The starting design is an antibody Fv directed at a TusA family sulfurtransferase from Candidatus Desantisbacteria. It sits across an exposed, largely hydrophobic loop of the target and the helices beside it, with acidic residues around the edge of the site.

Target sequence: MKVNATLDAVGLYCPVPVMLTTEKMKELKKGDTLEILTDDPDSLEDIPNWCKIADHRFLKIARENGIYRFYLQKESIDESN

Starting design: VH: QVQLQESGPGLVKPSETLSLTCTVSGFLSRNSLFHWVRQAPGKGLEWLGVILPSGRSFYNTPFTSRLTISVDTSKNQFSLKLSSVTAADTAVYYCARFERRRSPHWGQGTLVTVSS VL: EIVLTQSPDFQSVTPKEKVTITCRASQSVSSKVHWYQQKPDQSPKLLIKHATTLESGIPSRFSGSGSGTDFTLTINSLEAEDAATYYCQQYKQFPFTFGQGTKLEIK

Backbone model:
Amino acid sequence: MKVNATLDAVGLYCPVPVMLTTEKMKELKKGDTLEILTDDPDSLEDIPNWCKIADHRFLKIARENGIYRFYLQKESIDESN
Amino acid sequence: QVQLQESGPGLVKPSETLSLTCTVSGFLSRNSLFHWVRQAPGKGLEWLGVILPSGRSFYNTPFTSRLTISVDTSKNQFSLKLSSVTAADTAVYYCARFERRRSPHWGQGTLVTVSS
Amino acid sequence: EIVLTQSPDFQSVTPKEKVTITCRASQSVSSKVHWYQQKPDQSPKLLIKHATTLESGIPSRFSGSGSGTDFTLTINSLEAEDAATYYCQQYKQFPFTFGQGTKLEIK
Repeated sequence: MKVNATLDAVGLYCPVPVMLTTEKMKELKKGDTLEILTDDPDSLEDIPNWCKIADHRFLKIARENGIYRFYLQKESIDESN
Repeated sequence: QVQLQESGPGLVKPSETLSLTCTVSGFLSRNSLFHWVRQAPGKGLEWLGVILPSGRSFYNTPFTSRLTISVDTSKNQFSLKLSSVTAADTAVYYCARFERRRSPHWGQGTLVTVSS
Repeated sequence: EIVLTQSPDFQSVTPKEKVTITCRASQSVSSKVHWYQQKPDQSPKLLIKHATTLESGIPSRFSGSGSGTDFTLTINSLEAEDAATYYCQQYKQFPFTFGQGTKLEIK
């Protein structure tokens, strides 16, 4: 999968991975794909929920060697919050 | 075992800057979140902000213009500066390490009185 | 901001009785709640983490339950040493917030 940006949040804990995801998405333009790496199990709930609330597209999740890789696509450009 | 100790002046004059240091001993993970929390006499707990060892910080909304939290990783210390204080800033100030996977650890707290 | 509302604000309780303290969040916090005990002139002491997990060294008469928006701290047989103020705290998001506190006294 083509990735426009990668956010490495491995070793960070709730609520930090979602906060960093929010900030990183503000740097991207509509259609860009963001890869997020985390090992916090709370991210399995937090990242998809944030993606839905922020009106972005959730593409997929992969799990390997204790690392979760989330793939999101920026849809909304009115992310002011 | 992780221990946290607040230090700084117990009395600060109105309009001046309140400055505190938290010294952390024991095991310290590079991903620990370090917080400042305060409690006015007879009142509840109020979260002020958090800093990562990297220097990234987040402040509670009422304090964004007055609060600075900084870290010195070489000394295992993090600091709080609160500018333009008034009597409303009189409180016991706690430093704390909050992590979901590890038990939160609190310092003993230090009373700061804002008075002429 | 997530507001936590505790009930009751104050309760006077007879030793050996069951005490229930509730904490209601203004929006879902999943199970990301801690419970603390605070005695006069002391820092908060962790009792329950992640809504239900008893902290090491805390007596088994303390328990926590709930998820989403409604959480409960229970003391099954109150001891005199349990007179204190109790706080819930959410860690789902910044700013971290605390309930207003519940003061327990012994009759």

All structures and binding effects described here are computed predictions, not experimental findings. Binder residues carry H: for the heavy chain or L: for the light chain, while target residues have no prefix. Numbering is sequential along each chain.

At the outset, L:F94, L:F96 and H:F58 cover the patch formed by P15, V16 and M19. H:N31 rests on G11 and L12, and H:R101 on P41. Around them, H:R56 pairs with E23, L:K32 pairs with D46, and L:S30 hydrogen-bonds to E45. Each step makes one or two swaps in the reference, meaning the best design so far, and swaps carry forward only if they improve on it.

Step 1 combines L:F94V and L:F96L. Both phenylalanines touch P15, and L:F94 also reaches V16 and M19. If these swaps are introduced, binding is predicted to weaken. The variant cannot be placed reliably on the target, so poorer coverage by the smaller side chains is only a plausible explanation.

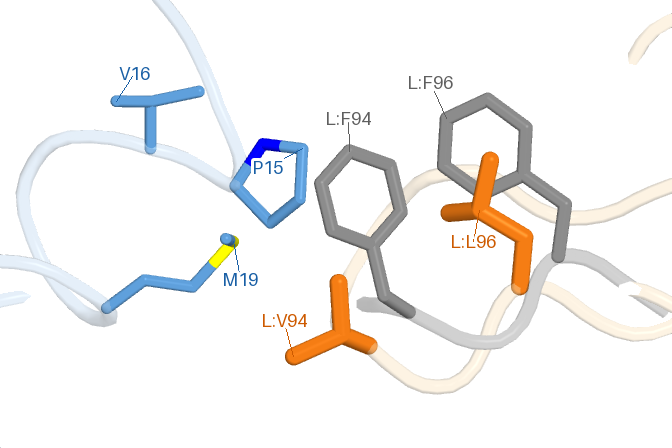
L:F94V and L:F96L beside P15, V16 and M19, with old side chains gray, new ones orange and target residues blue. In every panel, a dashed line is a polar contact in that particular model; only those that persist from model to model count as bonds in the text.

Step 2 pairs H:F98S with L:K32R. H:F98 has no consistent target contact, while L:K32 lies against C14 and D42 and forms a salt bridge with D46. The pair is a predicted gain for binding and becomes the reference. H:S98 hydrogen-bonds to Y13 through both backbone and side chain. L:R32 keeps the packing and bridges to D42, E45 and D46, probably because its broad guanidinium group can serve several carboxylates. Either swap, or both, could account for the gain.

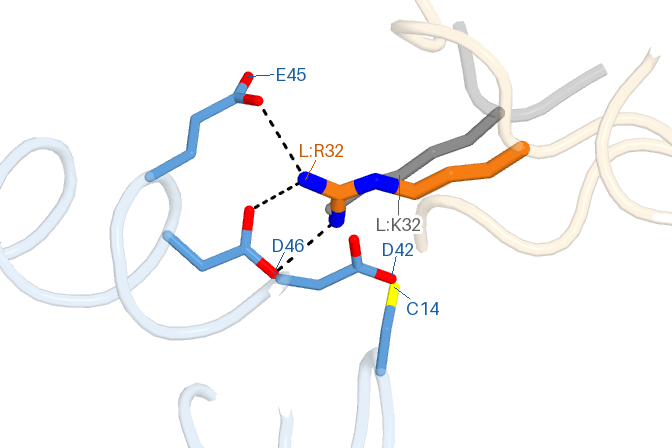
L:K32R beside C14, D42, E45 and D46.

Step 3 makes H:L33K in CDR-H1, where leucine lies against Y13 and V16. The modelled effect on binding is negative. Lysine still touches Y13 and hydrogen-bonds to the backbone of Y13 and C14, but the V16 contact goes, and H:N31 leaves G11. The new bonds may not repay the cost of bringing a charge into hydrophobic surroundings.

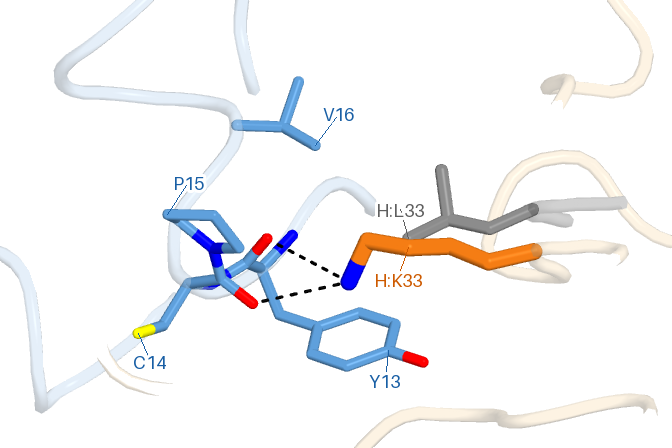
H:L33K beside Y13, C14, P15 and V16.

Step 4 introduces H:E99Y and H:R100Y in CDR-H3. H:E99 only grazes Y13, whereas H:R100 contacts Y13, D39 and D40, engaging both the backbone and the carboxylate of D39. The swaps are expected to make a looser binder than the reference. H:Y99 finds no lasting partner and H:Y100 merely brushes Y13. A new salt bridge from H:R101 to D42 apparently cannot replace the bonds to D39.

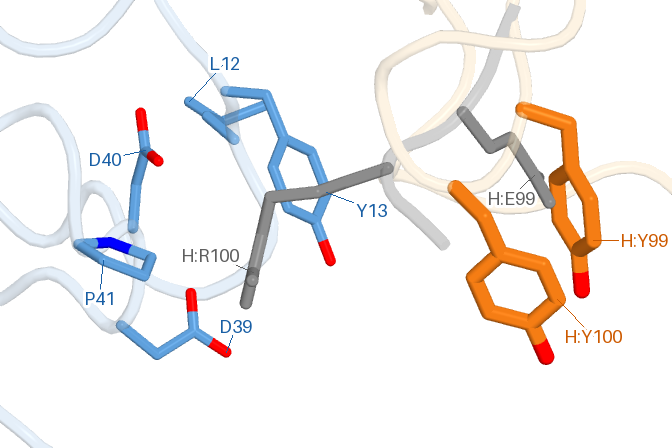
H:E99Y and H:R100Y beside L12, Y13, D39, D40 and P41.

Step 5 makes H:L52Y in CDR-H2, where leucine touches L12. The variant gives a large predicted affinity loss. No dependable bound structure emerges. The rigid, bulkier ring may not fit, but there are no contacts to confirm this.

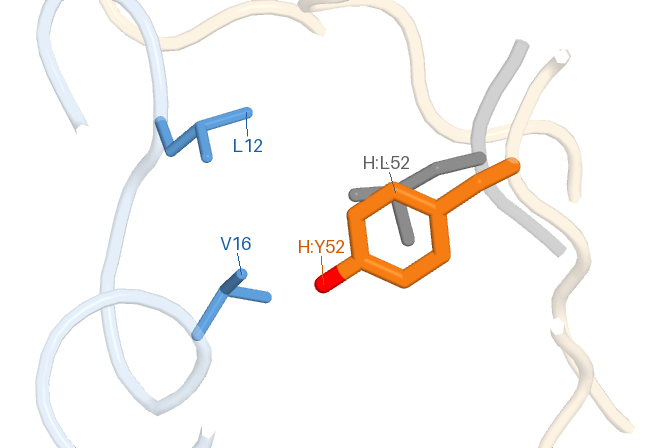
H:L52Y beside L12 and V16.

Step 6 makes H:N31G, removing a CDR-H1 side chain that rests on G11. Judged against the reference, the variant's predicted hold is far firmer, and the swap is kept. Glycine itself only skims G11, L12 and Y13. Its neighbour H:R30, however, now hydrogen-bonds to the backbone of D8 and V10 and lies against L12, although H:L33 loses V16. Glycine's small size and backbone freedom probably let the loop settle, so a swap can pay off through the residue next door.

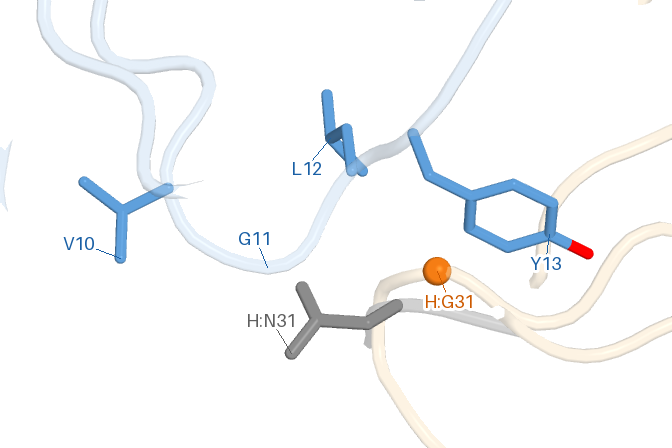
H:N31G beside V10, G11, L12 and Y13.

Step 7 combines H:R30Y and H:F58R. H:R30 has the contacts just described plus a salt bridge to D8, and H:F58 covers M19. With these swaps, binding is expected to weaken. H:Y30 retains only L12. H:R58 keeps M19 and pairs with E23, while H:L33 and H:R56 add packing. The lost bonds to D8 and V10 seem to outweigh these additions.

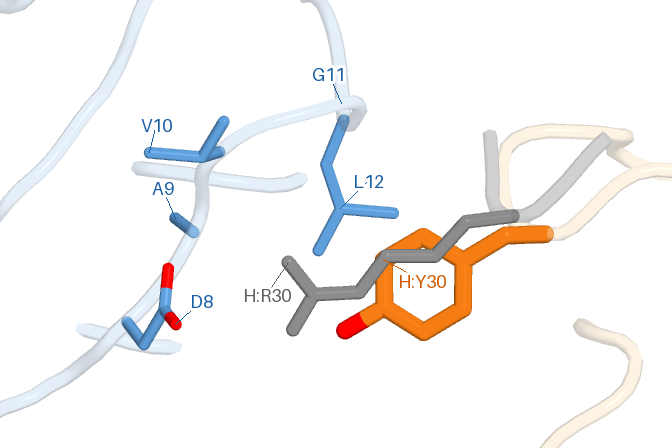
H:R30Y beside the target stretch from D8 to L12.

Step 8 pairs H:R100D with L:R32K. The heavy-chain arginine bridges to D39, and the light-chain one to E45 and D46. The combination is a computed loss for binding. H:D100 disengages, and H:L33 and H:S98 lose Y13, though H:G31 gains a backbone bond to G11. L:K32 still bridges to acids, now D42 and D46. Repulsion between the new aspartate and D39 and D40 is a likely contributor.

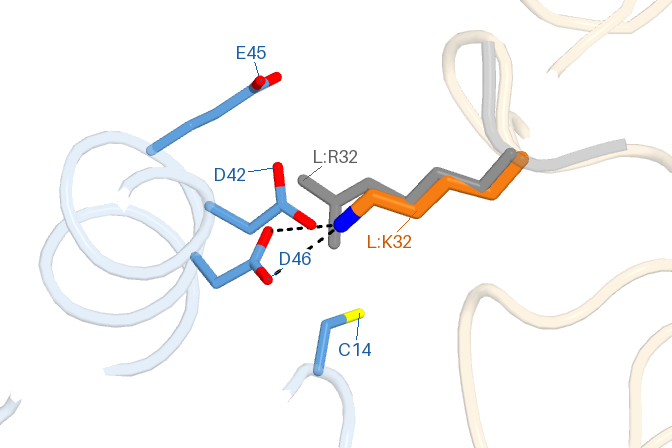
L:R32K beside C14, D42, E45 and D46.

Step 9 joins H:L52Y with L:S30D. In this reference the leucine touches V16 and the serine hydrogen-bonds to E45. The predicted effect is strongly negative, and the binding geometry is uncertain. Aspartate could repel E45, but the tyrosine alone produced a large setback in step 5, so the cost of L:S30D is unknown.

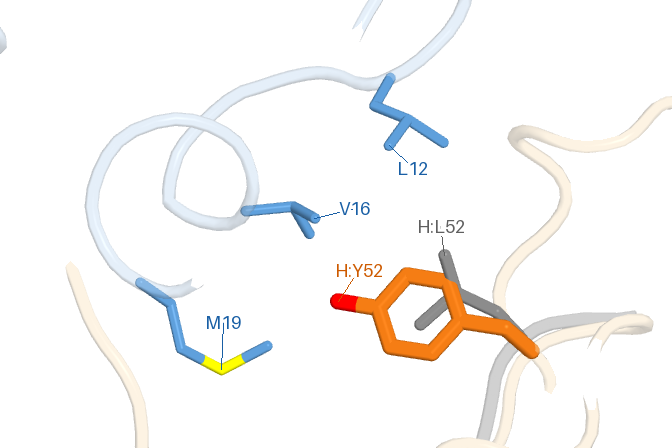
H:L52Y beside L12, V16 and M19.

Step 10 makes H:S98N, replacing the CDR-H3 serine that hydrogen-bonds to Y13. This is predicted to make a looser binder. Asparagine keeps no regular contact, and H:R100 loses its bond to the D39 backbone. One polar group evidently cannot always stand in for another, perhaps because a different shape shifts the loop.

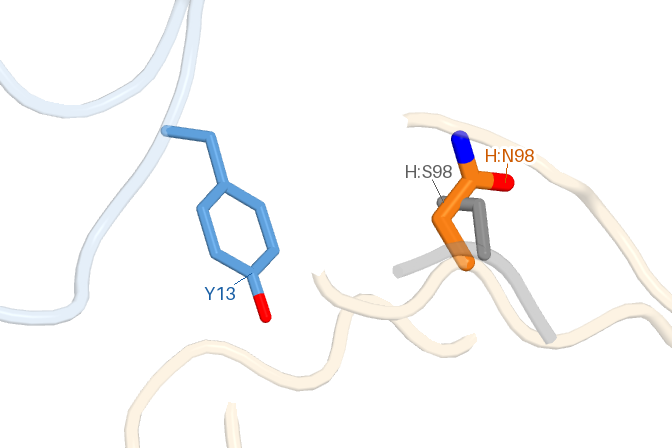
H:S98N beside Y13.

Step 11 combines H:G31A and H:R56E. The glycine skims G11 through Y13, and the arginine pairs with E23. The result is a large predicted affinity loss. Alanine makes the same light contacts and H:L33 regains V16, while H:E56 touches L20 but has no salt bridge. Reversing the charge near E23 is a likely cause, though alanine may also restrict CDR-H1.

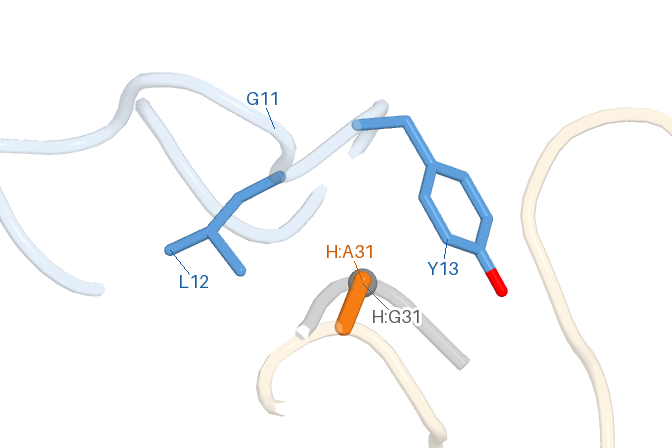
H:G31A beside G11, L12 and Y13.

Step 12 makes L:F94I in CDR-L3, where the ring spans P15, V16 and M19. Against the reference, the modelled hold is looser. Isoleucine keeps P15 and M19 but misses V16, suggesting that this patch rewards the breadth of a ring as well as hydrophobicity.

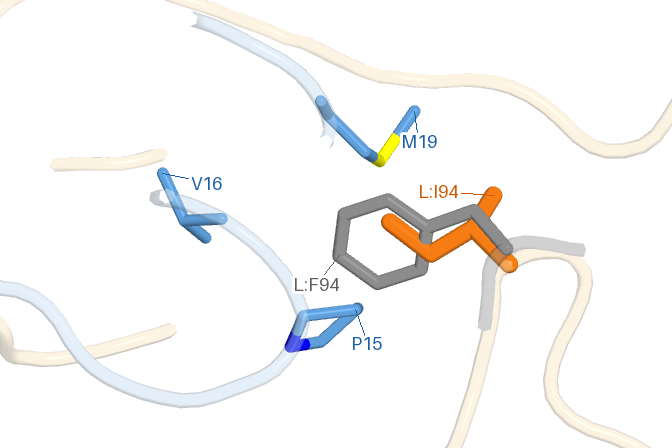
L:F94I beside P15, V16 and M19.

Step 13 makes H:R100T, replacing the arginine that lies along Y13, D39 and D40. If threonine is introduced, binding is predicted to weaken. It keeps Y13, which H:E99 now also leans on, but the salt bridge and backbone bond to D39 disappear. This single swap supports the reading of steps 4 and 8: the position seems to need reach and positive charge.

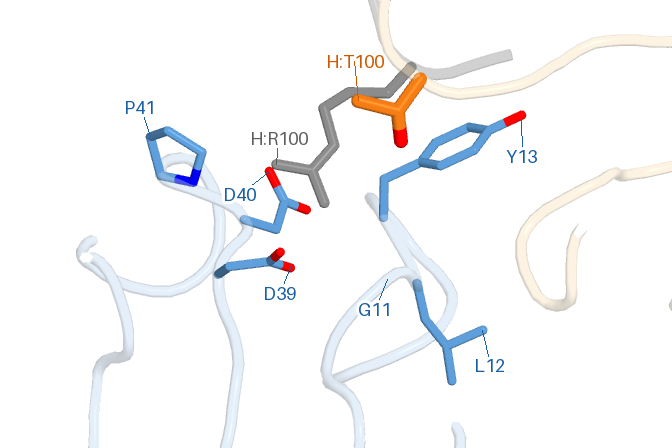
H:R100T beside Y13, D39, D40 and nearby target residues.

Step 14 pairs H:G31N with H:S98W. The glycine sits lightly on the target loop, and the serine hydrogen-bonds to Y13. The pair is a large predicted loss for binding. H:W98 keeps the backbone bond and rests against Y13. H:N31 touches G11, but H:R30 loses its bonds to D8 and V10. This mirrors step 6 and points toward the asparagine, without clearing the tryptophan.

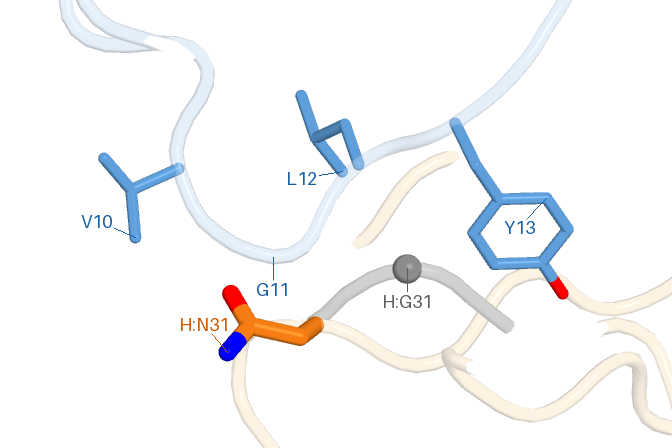
H:G31N beside V10, G11, L12 and Y13.

Step 15 combines H:G31D, at the glycine facing G11 through Y13, with L:R32K, at the arginine bridging E45 and D46. The computed effect is strongly negative. H:D31 lies against Y13, and L:K32 touches C14 and bridges only to D42. L:K92 picks up D46, but L:S30 loses E45 and H:L52 loses V16. A more constrained CDR-H1 and poorer engagement of the acids may both contribute.

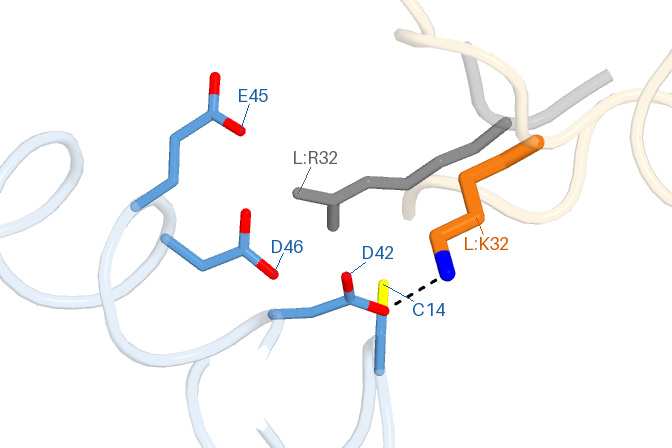
L:R32K with C14, D42, E45 and D46.

Step 16 makes L:R32I in CDR-L1, where arginine rests on C14 and D42 while bridging E45 and D46. The swap is expected to make a looser binder. Isoleucine just grazes C14. Again L:K92 takes up D46 while L:S30 and H:L52 lose their contacts. A short nonpolar side chain appears poorly matched to this acidic cluster.

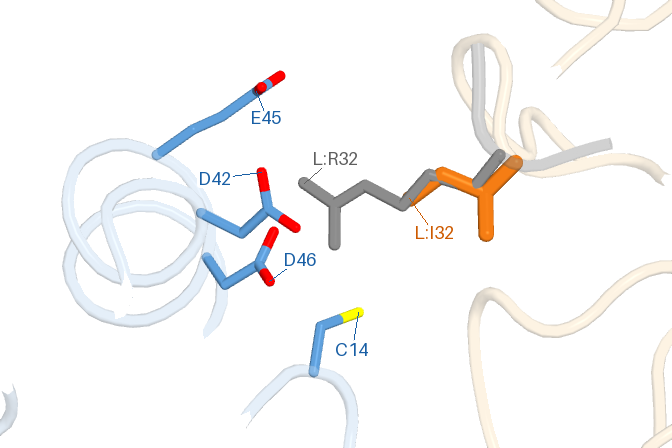
L:R32I beside C14, D42, E45 and D46.

Step 17 pairs H:R56K with H:S98K. The arginine bridges to E23 and the serine hydrogen-bonds to Y13. The variant gives a predicted affinity gain and becomes the reference. H:K56 keeps the salt bridge and adds L20, while H:K98 keeps the backbone bond and lies against Y13. H:L52 loses V16, and H:E99 loses a backbone bond to Y13. Packing by the lysines' hydrocarbon stems may more than compensate, but their contributions cannot be separated.

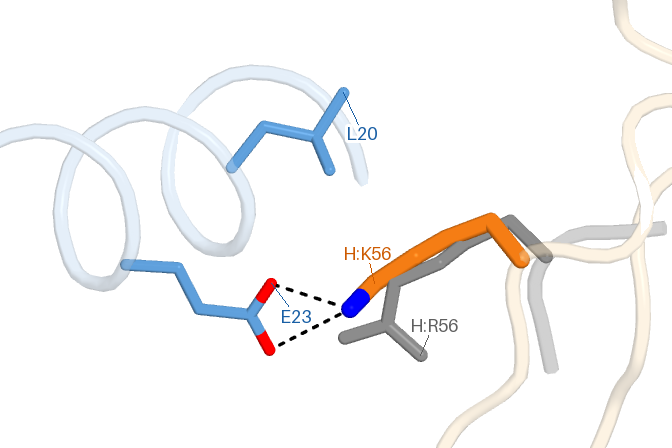
H:R56K beside L20 and E23.

The best design overall carries H:N31G, H:R56K, H:F98K and L:K32R relative to the start. It is predicted to bind far better, and its interface is modelled with confidence.

Final design: VH: QVQLQESGPGLVKPSETLSLTCTVSGFLSRGSLFHWVRQAPGKGLEWLGVILPSGKSFYNTPFTSRLTISVDTSKNQFSLKLSSVTAADTAVYYCARKERRRSPHWGQGTLVTVSS VL: EIVLTQSPDFQSVTPKEKVTITCRASQSVSSRVHWYQQKPDQSPKLLIKHATTLESGIPSRFSGSGSGTDFTLTINSLEAEDAATYYCQQYKQFPFTFGQGTKLEIK

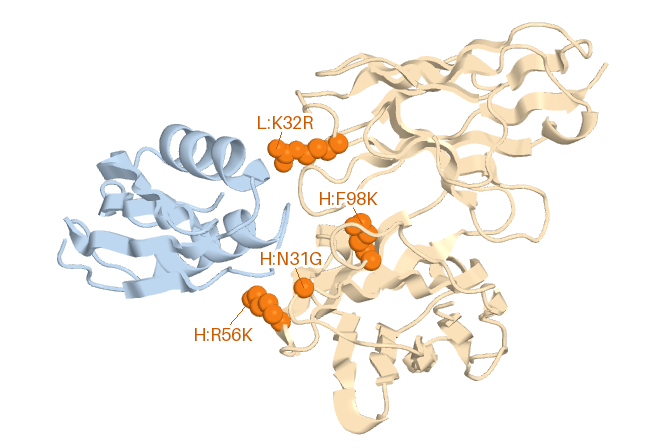
The final complex, with the target pale blue, the binder pale orange and side chains that differ from the start as orange spheres.

For this target, the predictions favor a hydrophobic center ringed by long, positively charged side chains. In the center, they favor phenylalanines at L:94 and L:96 over P15, V16 and M19, with the clearer evidence for L:94, and leucines at H:33 and H:52. Around the edge, they favor H:R30 at D8, H:R100 at D39, L:R32 at D42, E45 and D46, and a basic residue at H:56 facing E23. Glycine at H:31 appears to let H:R30 reach the target backbone. H:98 does best with a residue that preserves its backbone bond to Y13, as serine and lysine do in the favored designs.

The predictions argue against shrinking the central rings, putting lysine at H:33 or tyrosine at H:52, and restoring a side chain at H:31. They also disfavor trading the basic residues that face the target's acids for neutral or acidic ones.